# Supplementary Note: Side-Chain Substitutions in a Two-Helix Interface on Molybdenum Cofactor Cytidylyltransferase

## The target

The target is molybdenum cofactor cytidylyltransferase from the Terrabacteria group, an enzyme that attaches a cytidine nucleotide to the molybdenum cofactor. The sequence used here may be one domain of the full protein.

Target sequence: MSVSGIILAAGQSSRLGRSKQLLPLAGRPLLAHVIAHAAASDLDETILVLGHEATAIAAALGDLGQRTMINPEYAAGQSTSVRAGLSAVSPESDAVMFLLGDQPTVTSEIINALLTAYRTKRAPILVPTYGGQRGNPVLFDRALFPELHRVTGDEGARAIVRANAHGIRLVTMPGDRPPPDVDTEEDYQQLLASWTGEGSGFAAKLGD

All structures and binding changes described here are computed, and none has been confirmed by measurement. Whether any of these designs really binds is unknown.

## The starting interface

The binder is a 73-residue minibinder.

Starting design: MDEIEEILIEFMYLFIKAMKLGDKEEKRKILNISDEFIKAAAKGDLEKMEELFKELKKELVKVKKKKKEEEKQ

Backbone model:
């Protein structure tokens, strides 16, 4: 079974005063870690969805194993990026996994655990849990692609998860807490403080 | 809006339309054109971007023509 990863990274972060995609993290852009984890995983392809400052961000990242999609409607909300990313998926793909571009602590091990669970026993939606709390990444079977193509509003793919509660398979992950977002300077400083050692830091320890 | 951004936006709208209409083999061609277009855009290579945009337009014409022929069958 072929599974495509879609990294959602089209948004602007005005609260940081600079592009969060390019925040330095262990000598590389923050988004580069997300892409590298996806590219090193058992995902069959990695699609990066950019929007704000897309050409500058693409140039700074180079080719780390991703296919890049630029969402021309990024300003109209994250649902447009979900649809744009899905449009760029290989025609052989049996499922998609949505990854957030501001969660560099989602390691290849986390991604592979979700993939192994899906390939062992398919379900419409696989949702990881960390200490009993739901988090990312989330996997959607091909059966839900028509619904994903119709998402609107601010919730993006969450509306599809809510509407399909009977089809959700929870996958228990190691660790006590979901991977954190990076939305504020405080978030970024907390990430830096926990990101020590071999360049995969906090999430790598939790991913075991 | 600069000329690179303008062409990029127009290309992406056409790309999305082409992916909706194409069969599996056509989608693979469209994806390959898009991959080269993004590389050109990242380098600021406007001439290459224009060439690839023309290629996408030609591919969409072929996709539409083939679809019409299938509807007659």
């Amino acid at each position: 079974m072929s599974v495509s990863g879609i990294i959602l990274a089209a948004g602007q972060s005005s609260r940081l005063g600079r592009s969060k995609q390019l925040l330095p993290l262990a000598g590389r852009p923050l988004l580069a870690h997300v892409i590298a984890h996806a590219a090193a995983s058992d995902l069959d392809e990695t699609i990066l969805v950019l929007g704000h400052e897309a050409t500058a961000i693409a140039a700074a990242l180079g080719d780390l194993g991703q296919r890049t999609m630029i969402n021309p409607e990024y300003a109209a909300g994250q649902s447009t990026s979900v649809r744009a990313g899905l449009s760029a998926v290989s025609p052989e793909s049996d499922a998609v996994m949505f990854l957030l571009g501001d969660q560099p602590t989602v390691t290849s091990e986390i991604i592979n655990a979700l993939l192994t669970a899906y390939r062992t026993k398919r379900a419409p939606i696989l949702v990881p849990t960390y200490g009993g709390q739901r988090g990312n990444p989330v996997l959607f079977d091909r059966a839900l692609f028509p619904e994903l193509h119709r998402v609107t509003g601010d919730e993006g793919a969450r509306a599809i998860v809510r509407a399909n509660a009977h089809g959700i398979r929870l996958v228990t992950m190691p660790g006590d807490r979901p991977p954190p977002d990076v939305d504020t300077e405080e978030d970024y400083q907390q990430l830096l403080a926990s990101w020590t050692g071999e360049g995969s830091g906090f999430a790598a320890k939790l991913g075991d | 809006m600069d000329e690179i951004e303008e062409i990029l936006i127009e290309f992406m709208y056409l790309f999305i339309k082409a992916m909706k209409l194409g069969d599996k083999e056509e989608k693979r061609k469209i994806l390959n054109i898009s991959d080269e277009f993004i590389k050109a855009a990242a380098k600021g290579d406007l001439e290459k971007m224009e060439e690839l945009f023309k290629e996408l337009k030609k591919e969409l014409v072929k996709v539409k023509k083939k679809k019409k022929e299938e509807e007659k069958q």

Helices 1 and 2 of the binder make the contacts. The surface they meet is largely nonpolar: A58 and A59 on one target helix, M69 and I70 on a strand, A88 at the end of another helix, and P72 and P91 in loops. Charged target residues lie around it, with R67 on the strand and E73 and E92 in loops.

On helix 1 of the binder, L8 rests against I70, M12 against M69, I70 and P72, Y13 against P72 and E73, F15 against M69 and A88, and I16 against M69. On helix 2, K24 and K27 lie along P91, R28 forms a salt bridge with E92, and D35 forms one with R67. L31 covers R67 and A88, I38 covers T68 and I70, and A42 sits on A58 and A59.

Each mutant below is built on the best design so far, called the template, and is compared with it.

## Both helices across the site

Let's talk about L8G + F15L + K27L + A42G. Together they are predicted to hurt binding badly, so the template stays as it is. In the template, L8 meets I70, F15 meets M69 and A88, K27 lies on P91, and A42 sits on A58 and A59. In the mutant, G8 comes only marginally near T55, L15 shifts to P72, L27 has no lasting contact, and G42 only grazes A58, A59 and G62. The whole binder also settles in a different pose. A likely contributor is that glycine has no side chain with which to cover a nonpolar surface.

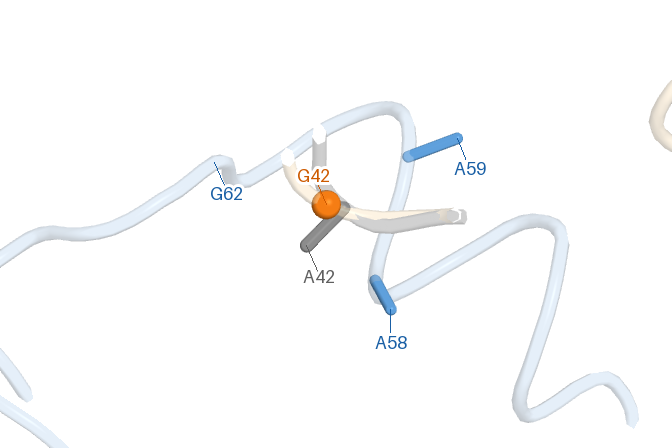
Close-up of A42G near target residues A58, A59 and G62, with the old side chain in gray, the new one in orange and the target's residues in blue; the old binder is laid onto the new pose. Here and below, any dashes link polar atoms that lie close in one sampled model; the text counts only contacts that most of the models share.

In the Y13L + S34N variant, the binder's hold on the target is predicted to be stronger, and both substitutions are carried into the template. Y13 gives up its contacts with P72 and E73, and L13 makes no lasting ones in their place. S34 has no steady partner, whereas the side chain of N34 hydrogen-bonds to the backbone of T68. Nearby, I9 now reaches P72 and M12 gains A84 but leaves I70, while I16 loses M69. The new hydrogen bond probably contributes, although the two substitutions are not separated.

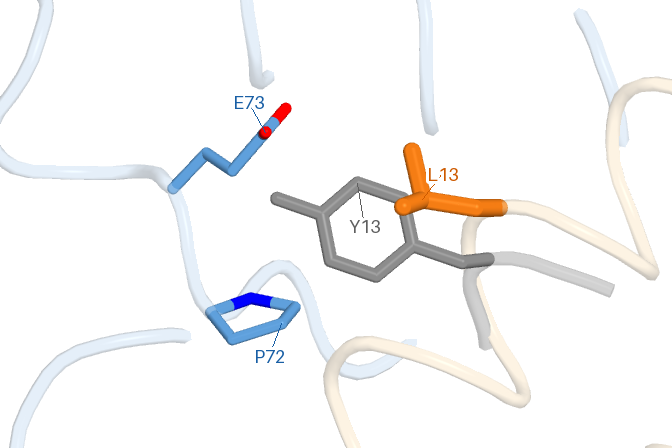
Close-up of Y13L near target residues P72 and E73.

Substitution set L8M + M12I + K24P + N34S in the binder: predicted to weaken binding to the target severely. The template is kept. There, L8 touches I70, M12 touches P72 and A84, K24 pairs with E92 while lying on P91, and N34 bonds to the backbone of T68. The mutant is not placed reliably on the target, so its new contacts cannot be read. One plausible factor is that proline at position 24 removes the positive charge that faces E92.

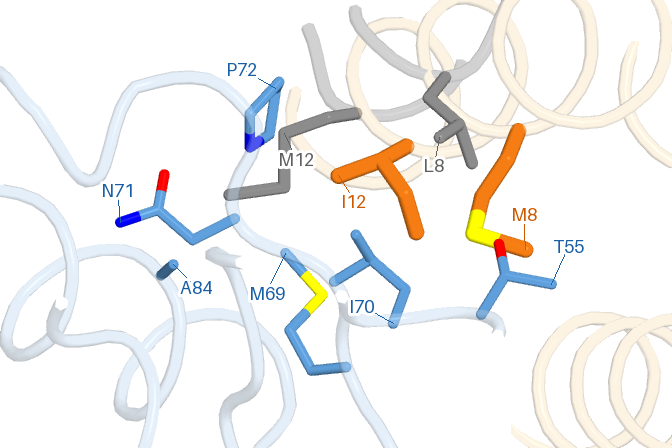
Close-up of M12I and L8M near target residues T55, M69, I70, N71, P72 and A84.

## Helix 1 along P72 and M69

Next come I9F + R28K, which are predicted to hurt binding to the target, and neither is carried forward. F9 still rests on P72, as I9 does. The clearer change is on helix 2, where R28 forms a salt bridge with E92 but K28 only brushes against it. I16 regains M69, while M12 loses A84. Lysine keeps the positive charge of arginine, so the weaker hold on E92 may reflect its different size and shape; the share owed to F9 is unknown.

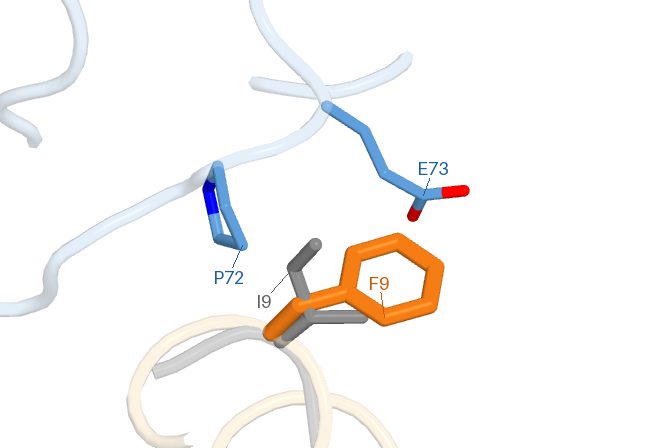
Close-up of I9F near target residues P72 and E73.

In the I9T + I16M variant, the binder's hold on the target is predicted to be stronger, and both substitutions join the template. T9 keeps the contact with P72. I16 only skims S87, whereas M16 lies against R83, A84 and S87. The longer methionine side chain plausibly explains the wider contact, though the pair was made together and the gain cannot be assigned to M16 alone.

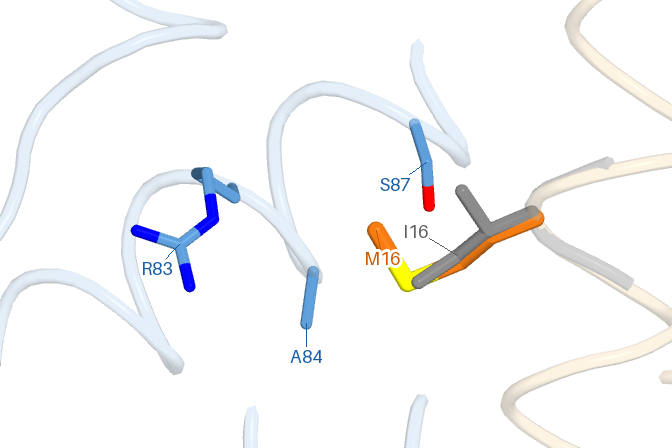
Close-up of I16M near target residues R83, A84 and S87.

Substitution pair F15V + K27E in the binder: predicted to weaken binding to the target. The template remains unchanged. F15 covers M69, S87 and A88, but V15 makes only slight contact with M69. K27 lies on P91, and E27 hardly meets it. M16 also loses R83 and S87. In partial exchange, M12 picks up I70 and L13 picks up P72 and E73. Valine is smaller than phenylalanine and has no aromatic ring, which may be why it leaves part of this surface uncovered.

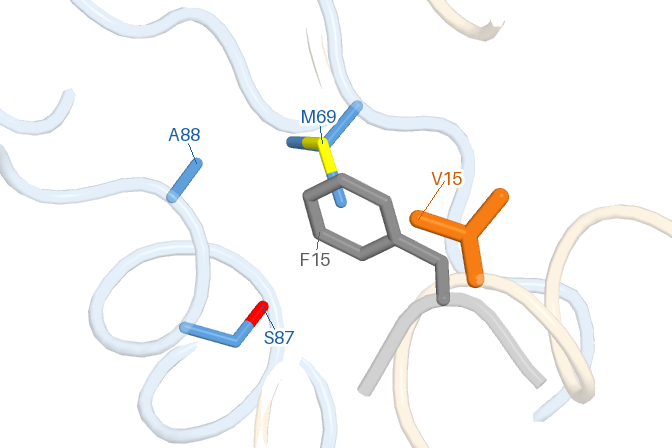
Close-up of F15V near target residues M69, S87 and A88.

## The A58 and A59 patch

Consider D35G + A42E. They are predicted to hurt binding severely, and the template stands. D35 forms a salt bridge with R67, and G35 has no side chain to replace it. A42 sits on both A58 and A59, while E42 keeps only A58. Around them, L31 loses R67, M16 loses R83 and F15 loses S87, although M12 gains I70 and M16 gains M69. Losing the negative charge opposite R67 is a likely cost, and E42 also puts a charge beside two alanines.

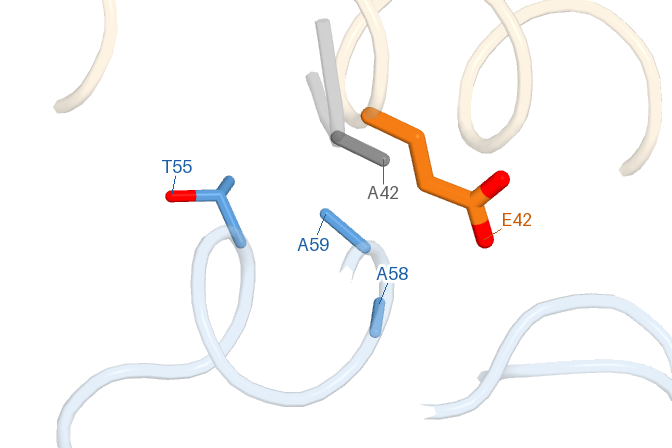
Close-up of A42E near target residues T55, A58 and A59.

In the M16I + E26S + A41L + A42V variant, the binder's hold on the target is predicted to be essentially unchanged, and the template is not replaced. I16 keeps S87 and gains M69 but gives up R83 and A84. Position 26 has no steady partner before or after. L41 settles on T55, where A41 makes only faint contact, and V42 holds both A58 and A59, as A42 does. Gains and losses may simply offset each other here. The result suggests that valine is tolerated at position 42, at least in this company.

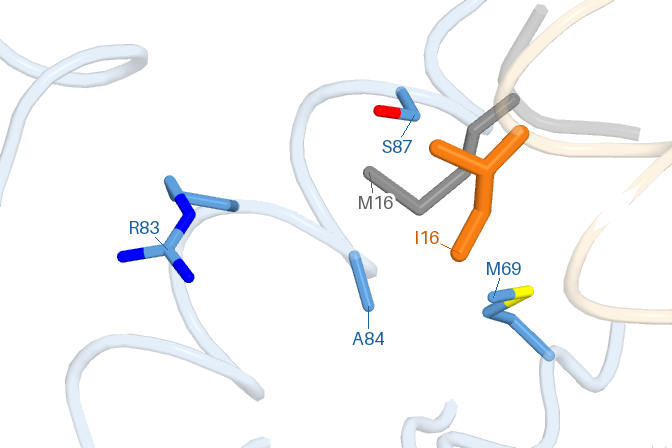
Close-up of M16I near target residues M69, R83, A84 and S87.

## Contact face and outer surface

Substitution set F15S + K24Q + N32P + I38L in the binder: predicted to weaken binding to the target severely. The template is retained. In it, F15 covers M69, S87 and A88, K24 pairs with E92 and lies on P91, N32 passes close to R67, and I38 covers T68 and I70. The mutant has no dependable placement, so its contacts give no explanation. Proline in the middle of a helix usually disturbs it, so P32 is one reasonable suspect among the four.

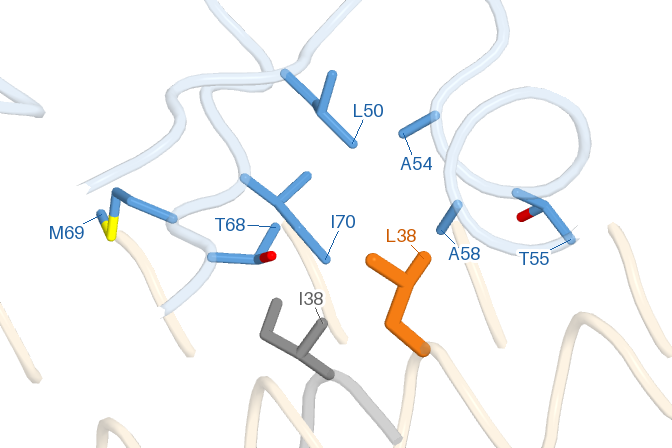
Close-up of I38L near target residues L50, A54, T55, A58, T68, M69 and I70.

K17E + K65R bring us to residues away from the target. They are predicted to leave binding about the same, and the template does not change. K17 on helix 1 and K65 on helix 3 make no steady contact with the target, and neither do E17 and R65. Reversing the charge at position 17 therefore appears to matter little, which fits its distance from the site.

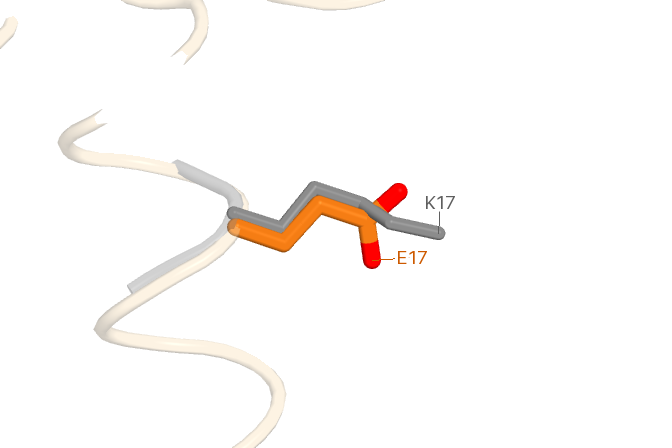
Close-up of K17E, with no target residue close enough to be drawn.

In the L8F + F15L variant, the binder's hold on the target is predicted to be far weaker, and the template is kept. F8 gains T55 while holding I70, so position 8 itself loses no contact. L15 keeps M69 but loses S87 and A88, and M16 gives up R83 and S87. M12 gains I70. The loss of the aromatic ring at position 15 may matter, but the contacts do not fully account for so large a drop.

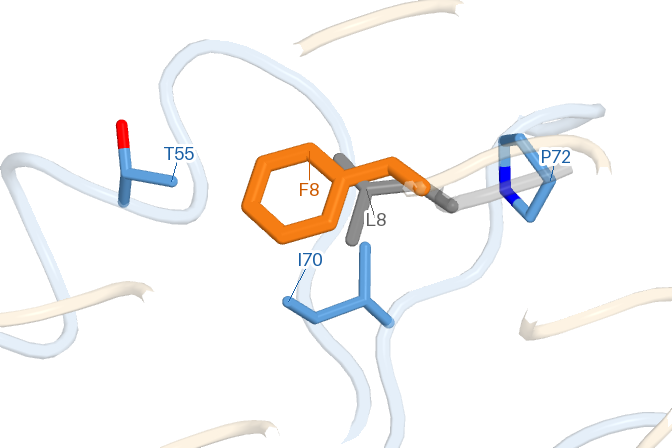
Close-up of L8F near target residues T55, I70 and P72.

## Helix 2 from P91 to A59

Substitution set K24G + L31F + N32T + I38Q in the binder: predicted to weaken binding to the target severely. None of the four is carried forward. The template has K24 paired with E92, L31 covering R67 and A88, N32 close to R67, and I38 against T68 and I70. Again the mutant's position on the target is too uncertain for its contacts to be read. Q38 would place a polar side chain where a nonpolar one meets I70, which is one possible contributor.

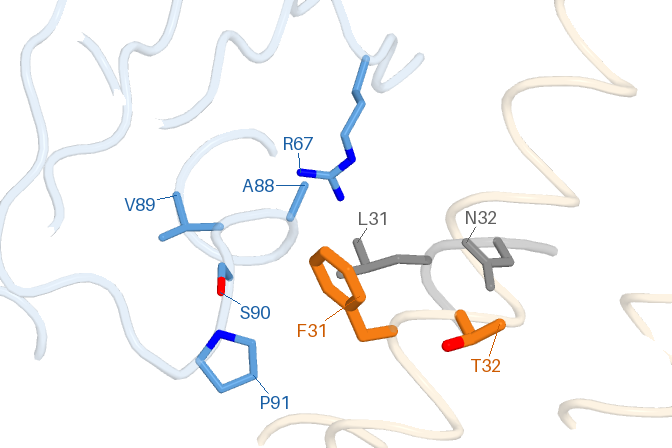
Close-up of L31F and N32T near target residues R67, A88, V89, S90 and P91.

N32D + A42V are the next pair. They are predicted to make little difference to binding, and the template stays. N32 only skirts R67, and D32 makes no lasting contact at all. V42 keeps A59 but loses A58. Position 32 seems to contribute little through its side chain, which would fit the small effect of replacing it here.

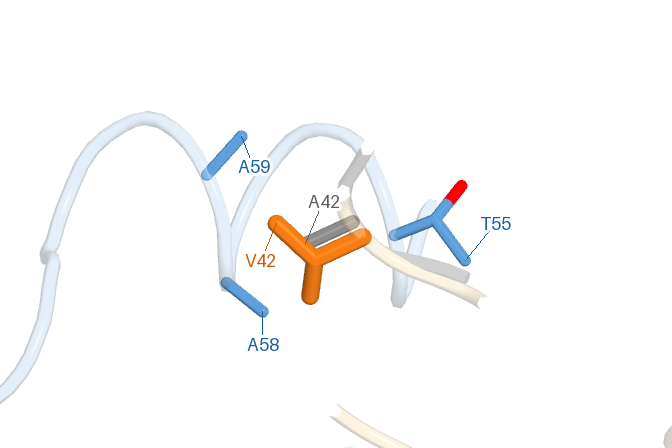
Close-up of A42V near target residues T55, A58 and A59.

## Both helices and their shared contacts

In the L8I + M12G + K27Q + A42V variant, the binder's hold on the target is predicted to be stronger, and all four substitutions enter the template. I8 keeps I70, Q27 keeps P91, and V42 keeps A58 and A59. M12 covers M69, P72 and A84, whereas G12 makes only marginal contact with M69 and P72. Meanwhile L13 gains P72 and E73, M16 gains M69, and F15 loses S87. The neighbors' new contacts may compensate for the missing methionine, but the contacts do not show which substitution drives the gain.

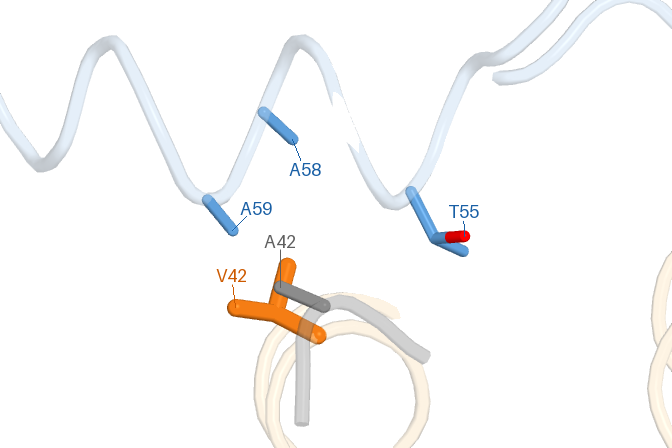
Close-up of A42V, made together with L8I, M12G and K27Q, near target residues T55, A58 and A59.

Substitution set F15L + L31K + I38L + V42Y in the binder: predicted to weaken binding to the target severely. The template is unaltered. There, F15 covers M69 and A88, L31 covers R67 and A88, I38 covers T68 and I70, and V42 covers A58 and A59. The mutant has no trustworthy placement. K31 would bring a positive charge close to the positive R67, a likely but unproven source of trouble.

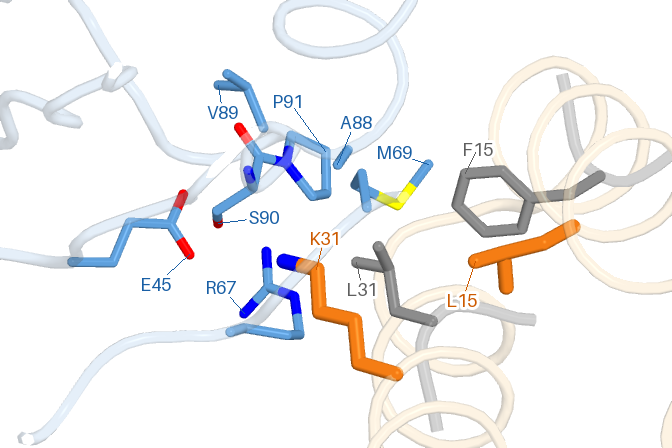
Close-up of L31K and F15L near target residues E45, R67, M69, A88, V89, S90 and P91.

Finally, take L31D + I38V, which are predicted to hurt binding severely, so neither is kept. D31 forms a salt bridge with R67 but no longer covers A88. V38 keeps T68 and loses I70. Elsewhere, D35 loses its own salt bridge with R67, and R28 loses both P91 and its salt bridge with E92, while M19 gains A88. The new charge pair probably cannot make up for the nonpolar contact and the two salt bridges that disappear.

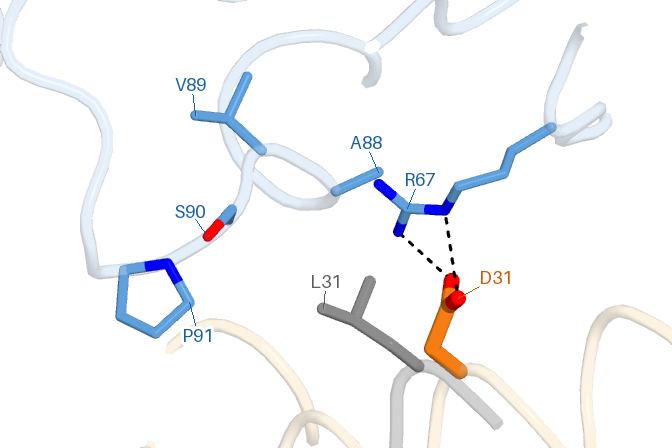
Close-up of L31D near target residues R67, A88, V89, S90 and P91.

## The final design

The best design overall is the template that carries Y13L, S34N, I9T, I16M, L8I, M12G, K27Q and A42V. It is predicted to bind far better than the starting design, and its modelled interface is a confident one.

Final design: MDEIEEIITEFGLLFMKAMKLGDKEEQRKILNINDEFIKAAVKGDLEKMEELFKELKKELVKVKKKKKEEEKQ

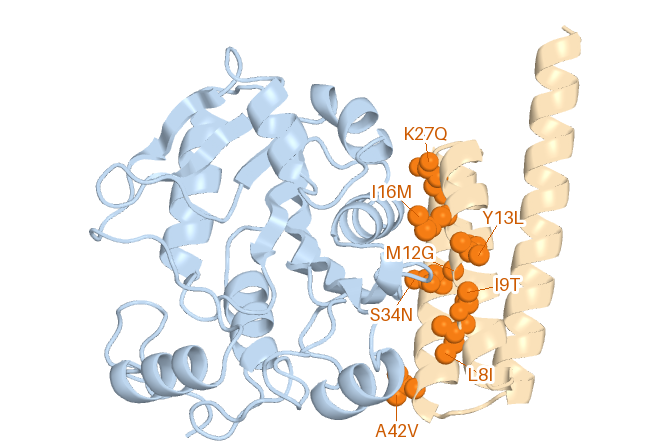
The whole final complex, with the target in pale blue, the binder in pale orange and the side chains that differ from the start as orange spheres.

## What this target wants from a binder

Every mutant combines substitutions, so these lessons are what the predictions favor, not proven single-residue effects.

The nonpolar center favors phenylalanine at position 15, over M69 and A88. Leucine, valine and serine there all appear only in weakened mutants. Leucine at 31 and isoleucine at 38 show the same pattern: phenylalanine, lysine and aspartate at 31, and leucine, glutamine and valine at 38, all come with severe predicted losses. Position 8 accepts leucine or isoleucine against I70, while glycine, methionine and phenylalanine occur only in weakened sets. Position 16 suits methionine, which reaches the helix bearing R83, A84 and S87, and isoleucine may also serve.

Around that center, charge should match. K24 and R28 face E92, and D35 faces R67; every mutant that replaces one of them is predicted to be weaker. Asparagine at 34 adds a hydrogen bond to the backbone of T68. At position 27, beside P91, glutamine is accepted, while leucine and glutamate appear only in weakened mutants.

The A58 and A59 patch favors a small nonpolar side chain at position 42. Alanine and valine fit, while glycine, glutamate and tyrosine come with severe losses. Positions 9, 12 and 13 accept threonine, glycine and leucine in the final design, so large side chains are not essential there. Positions 17 and 65, away from the target, look free to vary.

The predictions therefore advise against trimming the nonpolar center, placing charge within it, or giving up the salt bridges at its edge.